# Nanobody design against a Burkholderia nuclear transport factor 2 family protein

The target is a nuclear transport factor 2 family protein from an unclassified Burkholderia.

Target sequence (possibly one domain of the protein): MNVLDEVRALEGKRFDAMQAGELDAIAALLDPRLIYVHSSGLVDSRDTYLAALASAEYTYHSVEVVKDEQAVVEGDVVILNRLLAVSMTVKSSGQTLARQLSATSVWSRANDARAWLLVASHSTNLA

Starting nanobody, numbered sequentially along the chain: QVQLVESGGGLVQAGGSLRLSCAASGFPGNPIVYHWYRQAPGKEREWVAAINARRDFTHYADSVKGRFTISRDNAKNTVYLQMNSLKPEDTAVYYCNVLIREGEYGFVDYWGQGTQVTVSA

This is the structural model for those sequences.
């Protein structure tokens, strides 16, 4: 199987789990070393990201890949850069947001289980 | 052109139920998410519920979770909000909203005119 296709499928599962609010499914795809940079500039670790999801601070109504921009496959690492369309509600503000994001995700299987896990995510709002 | 027409509002006693409908037509692109919002007098409009247009993912504000159910009938292009165990605090104008992706780069919201729900003590 093509490694790039495998990682894209896992990211699709992550997006489905986000939309479904399935915390165990999300957690299963996250590396303990996760660095998650939100489009707001907020930085989460794996634990703080999962805690925010558990509190329902973020509710993802839709996460769709608009375009695969670029990808890098380098040994046990895959980097995806994609244009995403995201609709969500933030509980603290009560507001629903819809945004297009340039998102870079870094997936690695350099771990004891040899499992592809999300190590980094970085999103920027498009103007 | 997109039209969203809400119906089913009215006056109901606390503890009662209402079912709101939103008939949608004229979509210029692909619907992404349907929402219900509400606005009480003197308050900001607040999000109530959402349903994903492609999948059956549904979400609710904490204040209505367990009492309200959003659903849709794809064949009729209609979105519903079943409201049970209504409280006076649910009194508001309820709005249907659809988020549509138009082209490759934009989002557009369309809003209905709203339907009044009044819950008496």
């Amino acid at each position: 199987m093509n490694v790039l296709d495998e990682v894209r499928a896992l990211e699709g599962k992550r997006f489905d789990a986000m939309q479904a609010g399935e915390l165990d499914a999300i957690a299963a795809l996250l590396d303990p070393r996760l660095i998650y940079v939100h489009s707001s500039g907020l930085v989460d670790s794996r634990d703080t990201y999962l805690a925010a999801l558990a509190s329902a601070e973020y509710t993802y109504h839709s996460v769709e890949v608009v375009k695969d921009e670029q990808a890098v496959v380098e040994g046990d690492v895959v980097i995806l850069n994609r244009l995403l369309a995201v609709s969500m509600t933030v509980k603290s503000s009560g507001q629903t947001l819809a945004r297009q994001l340039s998102a870079t995700s870094v997936w690695s299987r350099a771990n004891d289980a040899r499992a592809w896990l999300l190590v980094a995510s970085h999103s920027t709002n498009l103007a | 052109q997109v039209q969203l027409v809400e119906s089913g509002g009215g006056l109901v006693q606390a503890g009662g139920s209402l079912r709101l409908s939103c008939a949608a037509s004229g979509f210029p692109g692909n619907p992404i998410v349907y929402h219900w919002y509400r606005q009480a007098p003197g308050k900001e409009r607040e999000w109530v519920a959402a349903i994903n247009a492609r999948r059956d993912f549904t979400h609710y504000a904490d204040s209505v979770k367990g009492r309200f159910t959003i659903s849709r009938d794809n064949a009729k292009n209609t979105v519903y909000l079943q409201m049970n165990s209504l409280k006076p605090e649910d009194t508001a104008v309820y709005y249907c909203n659809v988020l549509i992706r138009e082209g490759e780069y934009g989002f557009v919201d369309y809003w209905g005119q709203g339907t009044q729900v009044t819950v008496s003590a």

All structures and binding changes here are computed predictions, not laboratory measurements.

## Trial 1: position 57

The binder takes threonine in place of Phe57, a CDR2 residue whose ring lies against Gln19 and Ala20 on a target helix. Predicted affinity falls sharply, and the complex can no longer be modelled reliably. Threonine is short and partly polar, so it probably cannot cover the surface that the ring does. The starting design remains the current lead.

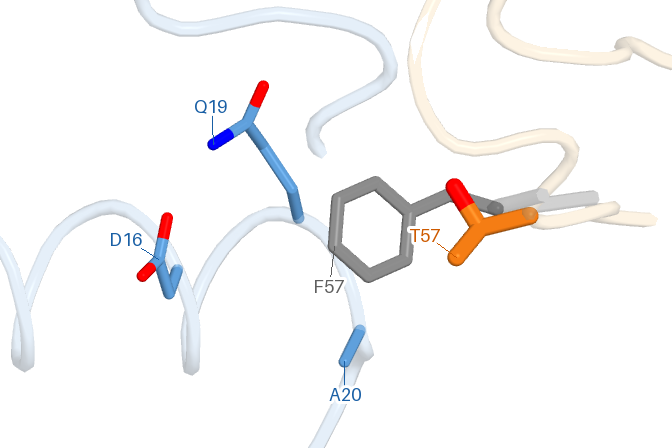
Threonine in place of Phe57 near target Asp16, Gln19 and Ala20, with the old side chain gray, the new one orange and target residues blue. Only one of the repeated predictions is pictured each time, with dashes for its possible hydrogen bonds; some don't hold up in repeat predictions, and the text doesn't count them.

## Trial 2: positions 57 and 99

Leucine goes in place of Phe57, and serine in place of Leu99 in CDR3. The old residues touch the target's Gln19 and Ala20, and its Ala98, respectively. The result is a large predicted loss, with no trustworthy binding geometry. Leucine keeps position 57 hydrophobic but lacks a flat ring, while serine gives up nonpolar bulk at 99. Either could be responsible, and neither is kept.

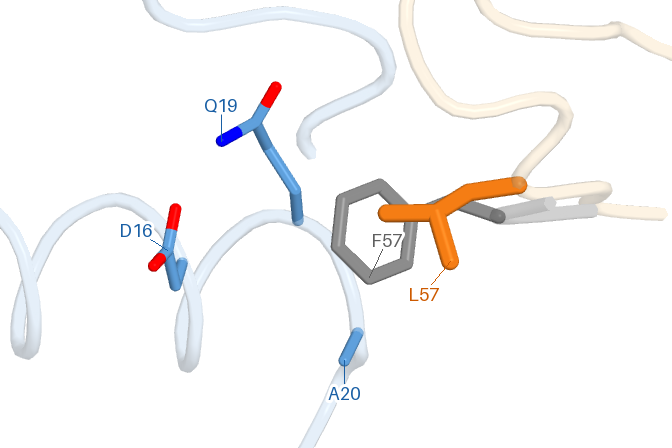
Leucine in place of Phe57, with target Asp16, Gln19 and Ala20.

## Trial 3: positions 35 and 52

This variant has threonine in place of His35 and glutamine in place of Asn52. His35, in CDR1, rests against target His61. Asn52, in CDR2, hydrogen bonds to target Gln19 and to the His61 backbone.

Predicted affinity falls steeply, and the binder's placement becomes uncertain. Glutamine's extra methylene may push the amide out of register with its partners, and threonine may be too short to reach His61. Both substitutions are dropped.

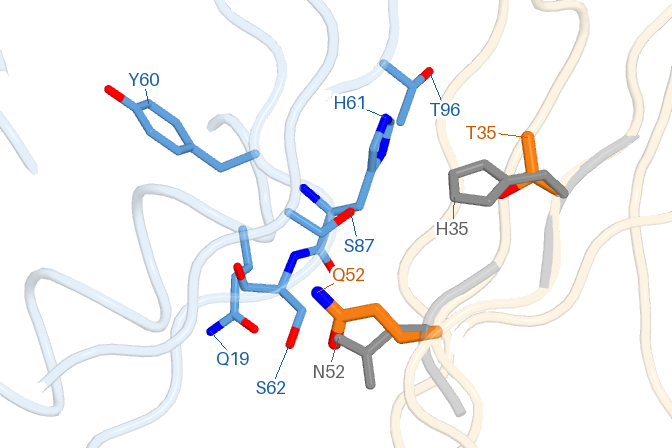
Glutamine in place of Asn52 and threonine in place of His35, overlaid on the earlier design's pose, near target Gln19, Tyr60, His61 and Ser62.

## Trial 4: position 57

The substitution is tyrosine in place of Phe57, the ring beside target Gln19 and Ala20. Predicted affinity rises, and this design becomes the current lead.

Tyr57 touches the same residues. It preserves the aromatic face that threonine and leucine lack, which suggests that this patch of helix suits a ring. The hydroxyl makes no identified hydrogen bond, so the contacts do not explain its advantage over phenylalanine.

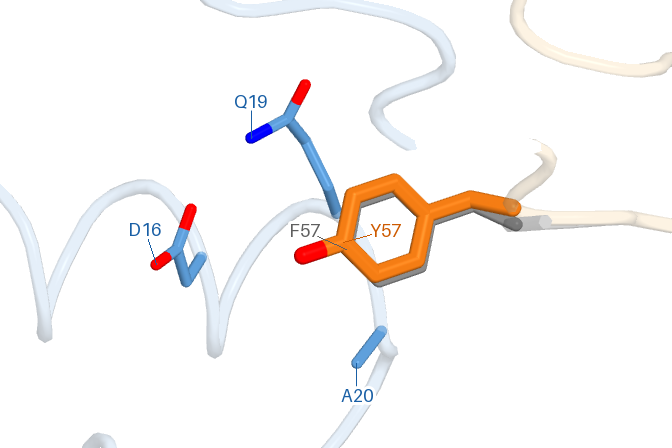
Tyrosine in place of Phe57, with target Asp16, Gln19 and Ala20.

## Trial 5: positions 104 and 107

CDR3 receives aspartate in place of Glu104 and tyrosine in place of Phe107. The backbone of Glu104 hydrogen bonds to target Gln100, and Phe107 lies across the target's strands at Ala85, Ala98, Arg99 and Gln100.

Although both changes are conservative, the predicted loss is large and no dependable complex emerges. A hydroxyl may be hard to accommodate beside the alanines, or the shorter acid may disturb the loop. The current lead stands.

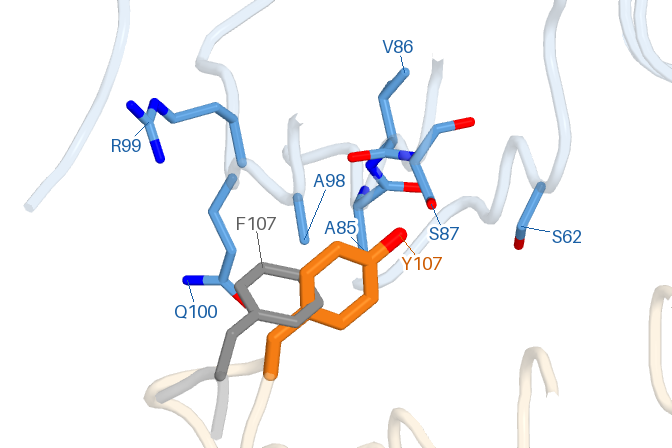
Tyrosine in place of Phe107, with target residues including Ala85, Ala98, Arg99 and Gln100.

## Trial 6: positions 35, 101 and 107

The binder gets glycine in place of His35, tyrosine in place of Arg101 and glutamate in place of Phe107. On the target, the old residues touch His61, Val66 and the patch around Ala85 and Ala98, respectively.

Predicted affinity falls a long way, leaving the binding mode unresolved. Glycine removes a side chain beside His61, tyrosine removes a positive charge, and glutamate would bring a negative one to a partly nonpolar patch. Any of these could be costly, and none is carried forward.

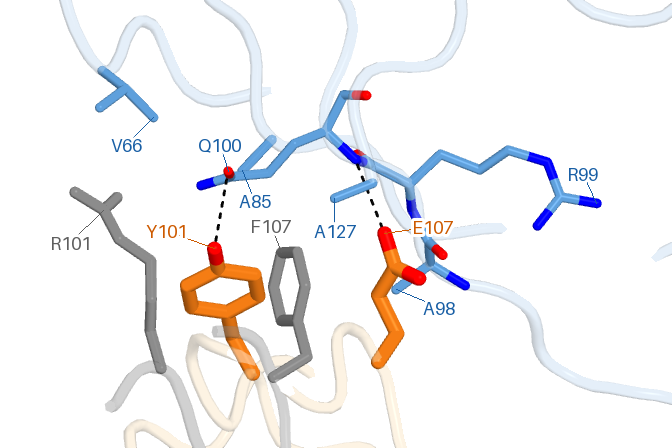
Glutamate in place of Phe107 and tyrosine in place of Arg101, near target Val66, Ala85, Ala98 and Gln100.

## Trial 7: positions 57, 101 and 104

Here methionine is in place of Tyr57, tyrosine in place of Arg101 and tyrosine in place of Glu104. In the current lead, Tyr57 covers target Gln19 and Ala20, Arg101 meets Val66, and the Glu104 backbone bonds to Gln100.

The variant shows a heavy predicted loss, has no reliable placement on the target and is set aside. This fits a preference for a ring at 57, but the removal of both CDR3 charges could matter as much.

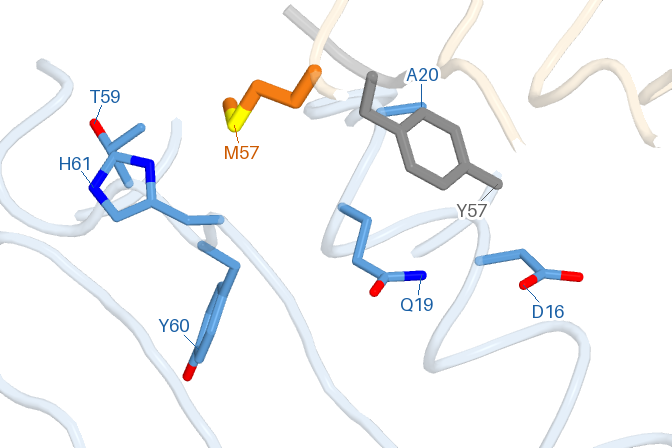
Methionine in place of Tyr57, with target residues including Gln19, Ala20 and His61.

## Trial 8: positions 56 and 103

Glycine goes in place of Asp56 in CDR2, and serine in place of Gly103 in CDR3. Neither old residue has a consistent contact with the target. The pair gives a predicted gain and joins Tyr57 in the current lead.

The new residues do not steadily touch the target either, so any effect is presumably indirect. Glycine could ease the turn between the binder's Arg55 and Tyr57, and serine could restrain CDR3, but their contributions cannot be separated.

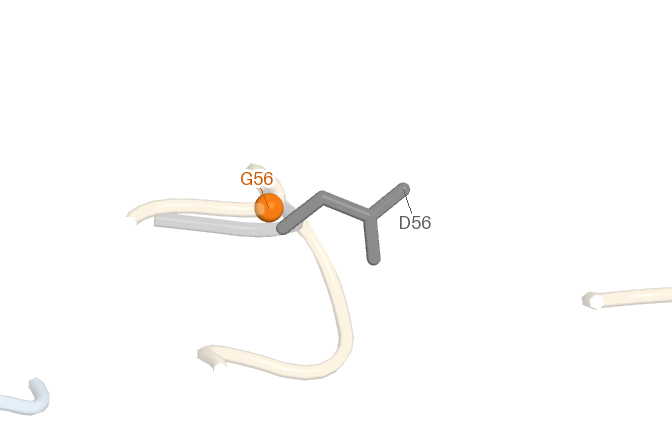
Glycine in place of Asp56, with no target residue near enough to show.

## Trial 9: positions 30, 55 and 107

The substitutions are arginine in place of Asn30, lysine in place of Arg55 and leucine in place of Phe107. Asn30, in CDR1, has no lasting target contact. Arg55 forms a salt bridge with target Asp16, and Phe107 touches Ala85, Ala98 and Gln100.

Predicted affinity rises, and all three enter the current lead. Lys55 keeps the salt bridge, Leu107 sits against Ala85 and Gln100, and Arg30 makes no steady contact. No single substitution can take the credit. Still, position 107 evidently does not need a ring, and taken with the tyrosine and glutamate variants, this suggests it prefers a nonpolar side chain.

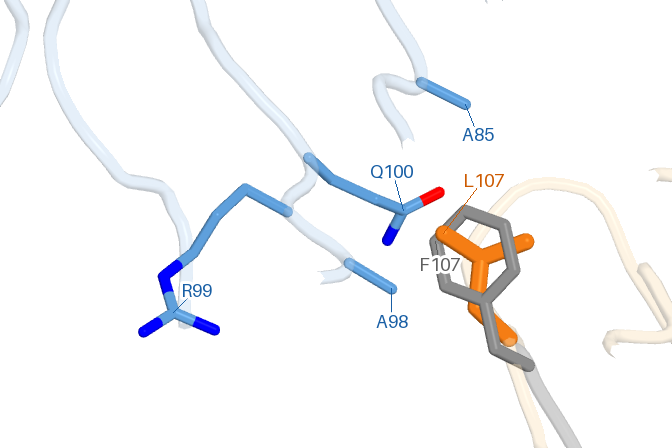
Leucine in place of Phe107, with target Ala85, Ala98, Arg99 and Gln100.

## Trial 10: positions 32, 34 and 106

This design carries leucine in place of Ile32, methionine in place of Tyr34 and leucine in place of Gly106. Ile32 grazes target Ser62 and Glu64, Tyr34 has no regular target contact, and Gly106 brushes Gln100.

Predicted affinity is essentially unchanged, so the current lead stays. Leu32 also skims target Ala85, Met34 remains uninvolved, Leu106 only brushes Gln100, and Leu107 picks up Ala98. These positions seem too peripheral for the swaps to matter much.

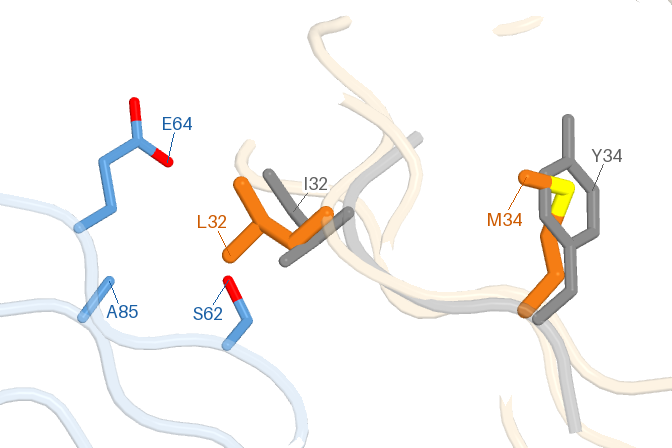
Leucine in place of Ile32 and methionine in place of Tyr34, with target Ser62, Glu64 and Ala85.

## Trial 11: positions 32, 35 and 99

The binder takes threonine in place of Ile32, tyrosine in place of His35 and phenylalanine in place of Leu99. Ile32 lightly touches target Ser62 and Glu64, His35 rests against His61, and Leu99 meets Ala98. A large predicted loss follows, and the variant is dropped.

Tyr35 keeps the contact with target His61, reaches Thr96 and hydrogen bonds to Ser87. Phe99 still meets Ala98, and Thr32 grazes only Ser62. Elsewhere, binder His59 trades its hydrogen bond to His61 for one to the Tyr60 backbone, Glu104 swaps a salt bridge with Lys67 for a backbone bond to Gln100, and Leu107 shifts from Gln100 to Ala98. The larger rings may push the binder out of register, at a cost the new contacts do not repay.

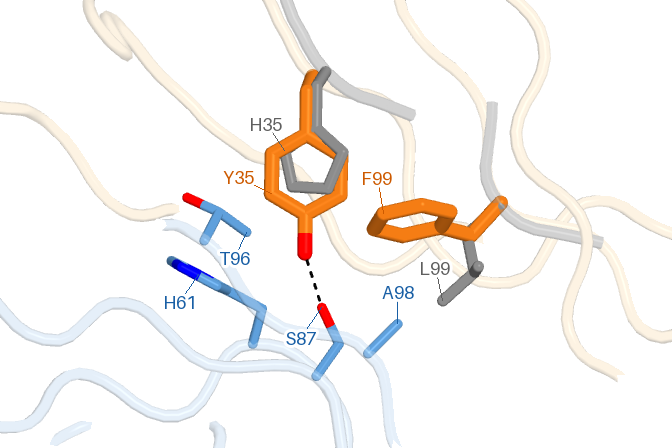
Tyrosine in place of His35 and phenylalanine in place of Leu99, with target His61, Ser87, Thr96 and Ala98.

## Trial 12: position 106

Leucine in place of Gly106, which lies at the edge of target Gln100, is now tested alone. Predicted affinity holds level, and the current lead keeps its glycine. Leu106 has the same marginal contact, so the added side chain apparently finds little to bury against.

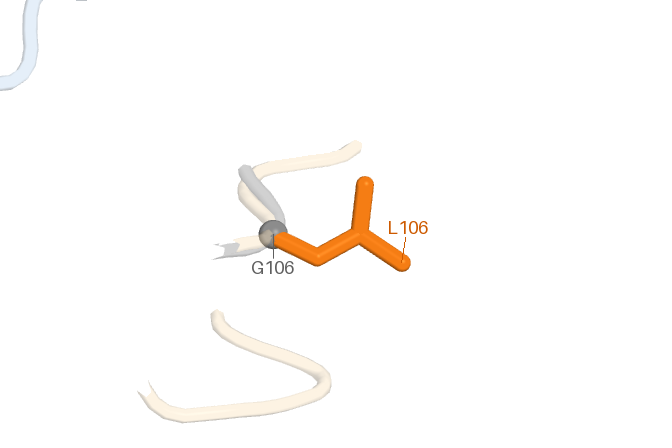
Leucine in place of Gly106, with no target residue within drawing range.

## Trial 13: positions 28 and 106

Threonine in place of Pro28 accompanies leucine in place of Gly106. Pro28, in CDR1, makes no stable target contact, and Gly106 skims target Gln100. There is no appreciable predicted change, and neither substitution is adopted. Thr28 stays off the interface, Leu106 remains marginal, and Leu107 adds a contact with target Ala98. The proline's rigidity appears dispensable here.

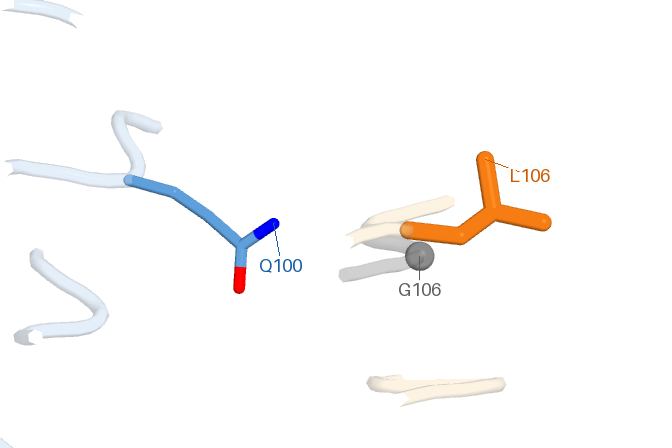
Leucine in place of Gly106, with target Gln100.

## Trial 14: positions 52 and 101

Aspartate goes in place of Asn52, and lysine in place of Arg101. Asn52 hydrogen bonds to target Gln19 and the His61 backbone. In the current lead, Arg101 touches Val66 and forms a salt bridge with Glu64. Predicted affinity falls sharply, and both are rejected.

Asp52 loses the hydrogen bonds and only grazes target Gln19, His61 and Ser62. Lys101 keeps Val66 and bonds to Gln100, but no longer pairs with Glu64. The binder's Val33 also loses its contact with His61, His59 its hydrogen bond to that residue, and Trp47 its contact with Thr89. Aspartate lacks asparagine's hydrogen bond donor, which may loosen this whole cluster, though the lost salt bridge could contribute too.

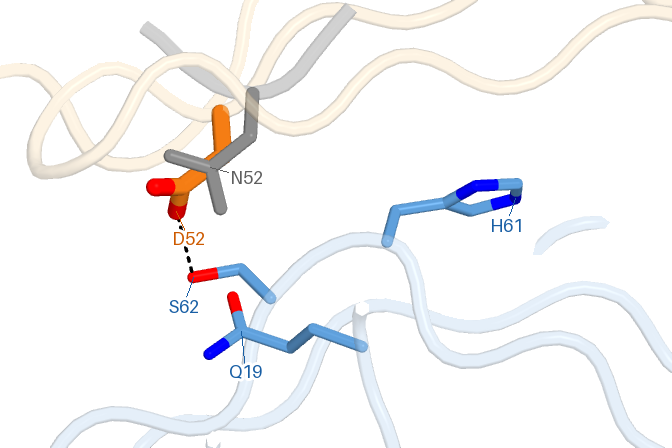
Aspartate in place of Asn52, with target Gln19, His61 and Ser62.

## Trial 15: position 32

The only substitution is leucine in place of Ile32, which lightly touches target Ser62 and Glu64. Predicted affinity stays about the same, as does the current lead. Leu32 extends the light contact to target Ala85, and Leu107 gains Ala98 and Arg99. Either isomer seems to fit at this rim, and the extra contacts bring no evident benefit.

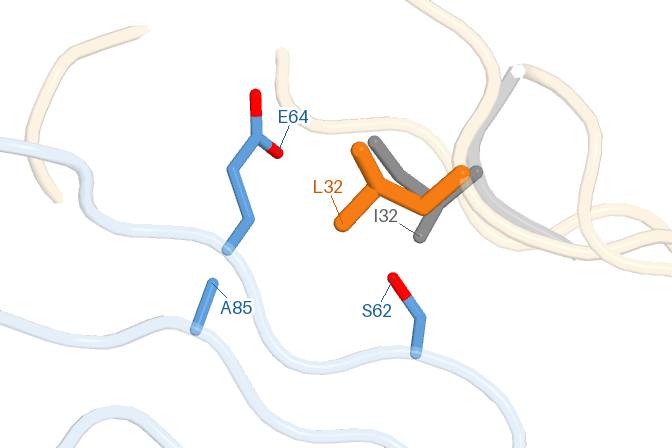
Leucine in place of Ile32, with target Ser62, Glu64 and Ala85.

## Trial 16: positions 33 and 106

The variant has glutamine in place of Val33, which sits against target His61, and histidine in place of Gly106, which brushes Gln100. The predicted loss is large, the docking is unreliable, and the pair is discarded.

Because position 106 tolerates leucine, suspicion falls on Gln33, whose longer, polar side chain could crowd His61. Histidine at 106 is not tested alone, however, and may share the blame.

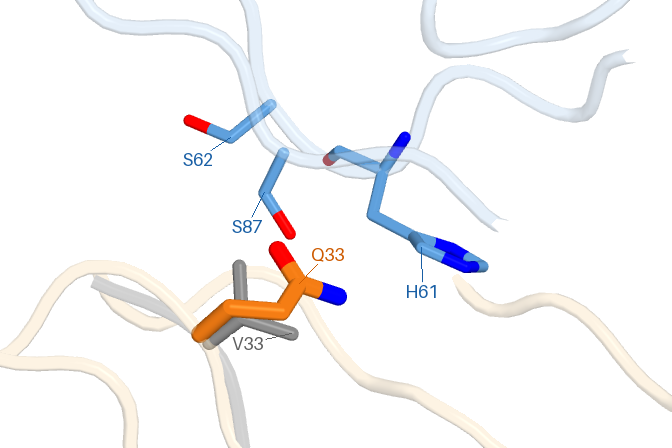
Glutamine in place of Val33, with target His61, Ser62 and Ser87.

## Trial 17: positions 54 and 105

Asparagine goes in place of Arg54, and leucine in place of Tyr105. In the current lead, Arg54 only just reaches target Glu64. Tyr105 lies against Leu83 and Leu126, and its backbone hydrogen bonds to Gln100.

Predicted affinity hardly moves, and the current lead is retained. Asn54 has no steady contact, while Leu105 lets go of Leu126 but keeps Leu83 and the backbone bond. Those retained contacts may be the ones that count.

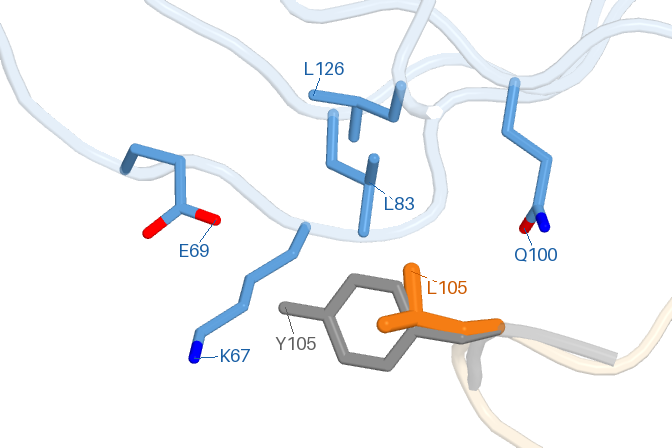
Leucine in place of Tyr105, with target residues including Leu83, Gln100 and Leu126.

## Trial 18: position 59

CDR2 receives leucine in place of His59. The histidine rests against target Thr59 and His61, and hydrogen bonds to both His61 and the Gln19 backbone. Predicted affinity falls steeply, and the substitution is not kept.

Leu59 still touches Thr59 and His61, but its side chain cannot hydrogen bond. Binder His35 gains a hydrogen bond to His61 and Leu107 reaches Arg99, while Val33 loses His61. With only one residue changed, this is good evidence that nonpolar bulk cannot replace the imidazole's polar contacts.

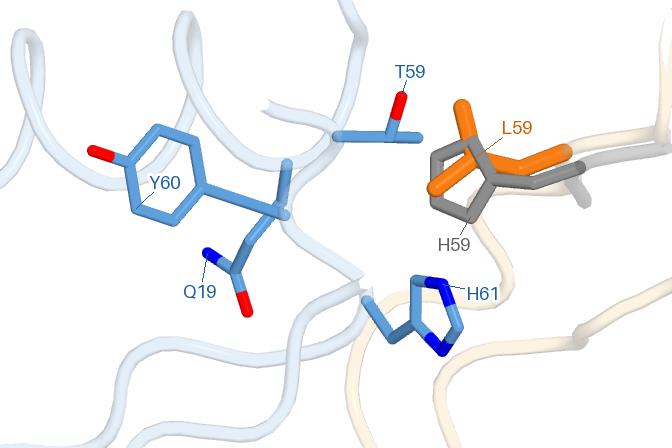
Leucine in place of His59, with target Gln19, Thr59, Tyr60 and His61.

## What the predictions favor

The best design overall comes from trial 9. It carries Arg30, Lys55, Gly56, Tyr57, Ser103 and Leu107, with a confidently modelled interface and a large predicted gain over the start.

Final sequence: QVQLVESGGGLVQAGGSLRLSCAASGFPGRPIVYHWYRQAPGKEREWVAAINARKGYTHYADSVKGRFTISRDNAKNTVYLQMNSLKPEDTAVYYCNVLIRESEYGLVDYWGQGTQVTVSA

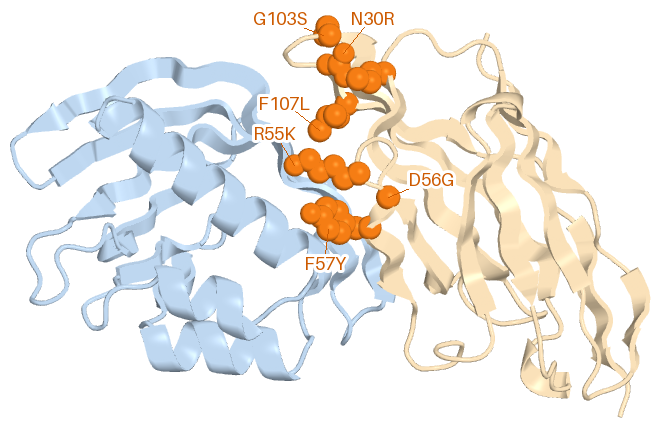
The final complex, with the target pale blue, the binder pale orange and side chains that differ from the start as orange spheres.

The predictions favor a close fit around target His61, which is surrounded by the binder's Val33, His35, Trp47, Ala50, Asn52 and His59. Histidine at 59 has the most direct support, and asparagine at 52 likewise links His61 to Gln19 through hydrogen bonds. On the target helix, the models prefer an aromatic residue at 57, especially tyrosine, over Gln19 and Ala20, and retain a positive charge at 55 opposite Asp16.

Along the target's strands, the favored design sets nonpolar Leu99 and Leu107 against Ala98 and Ala85, and uses tyrosine or leucine at 105 to touch Leu83 while the backbone bonds to Gln100. Binder Arg101, Glu104 and Asp62 pair with target Glu64, Lys67 and Lys91, respectively. Binder positions 28, 32, 34, 54 and 106 tolerate at least some change.

The predictions argue against removing the ring at 57 or the hydrogen bonding at 59. Evidence from combined substitutions also cautions against altering 33, 35, 52, 99, 101 or 104, or adding polarity at 107. Extra contacts are not expected to help if they disrupt the network around target His61.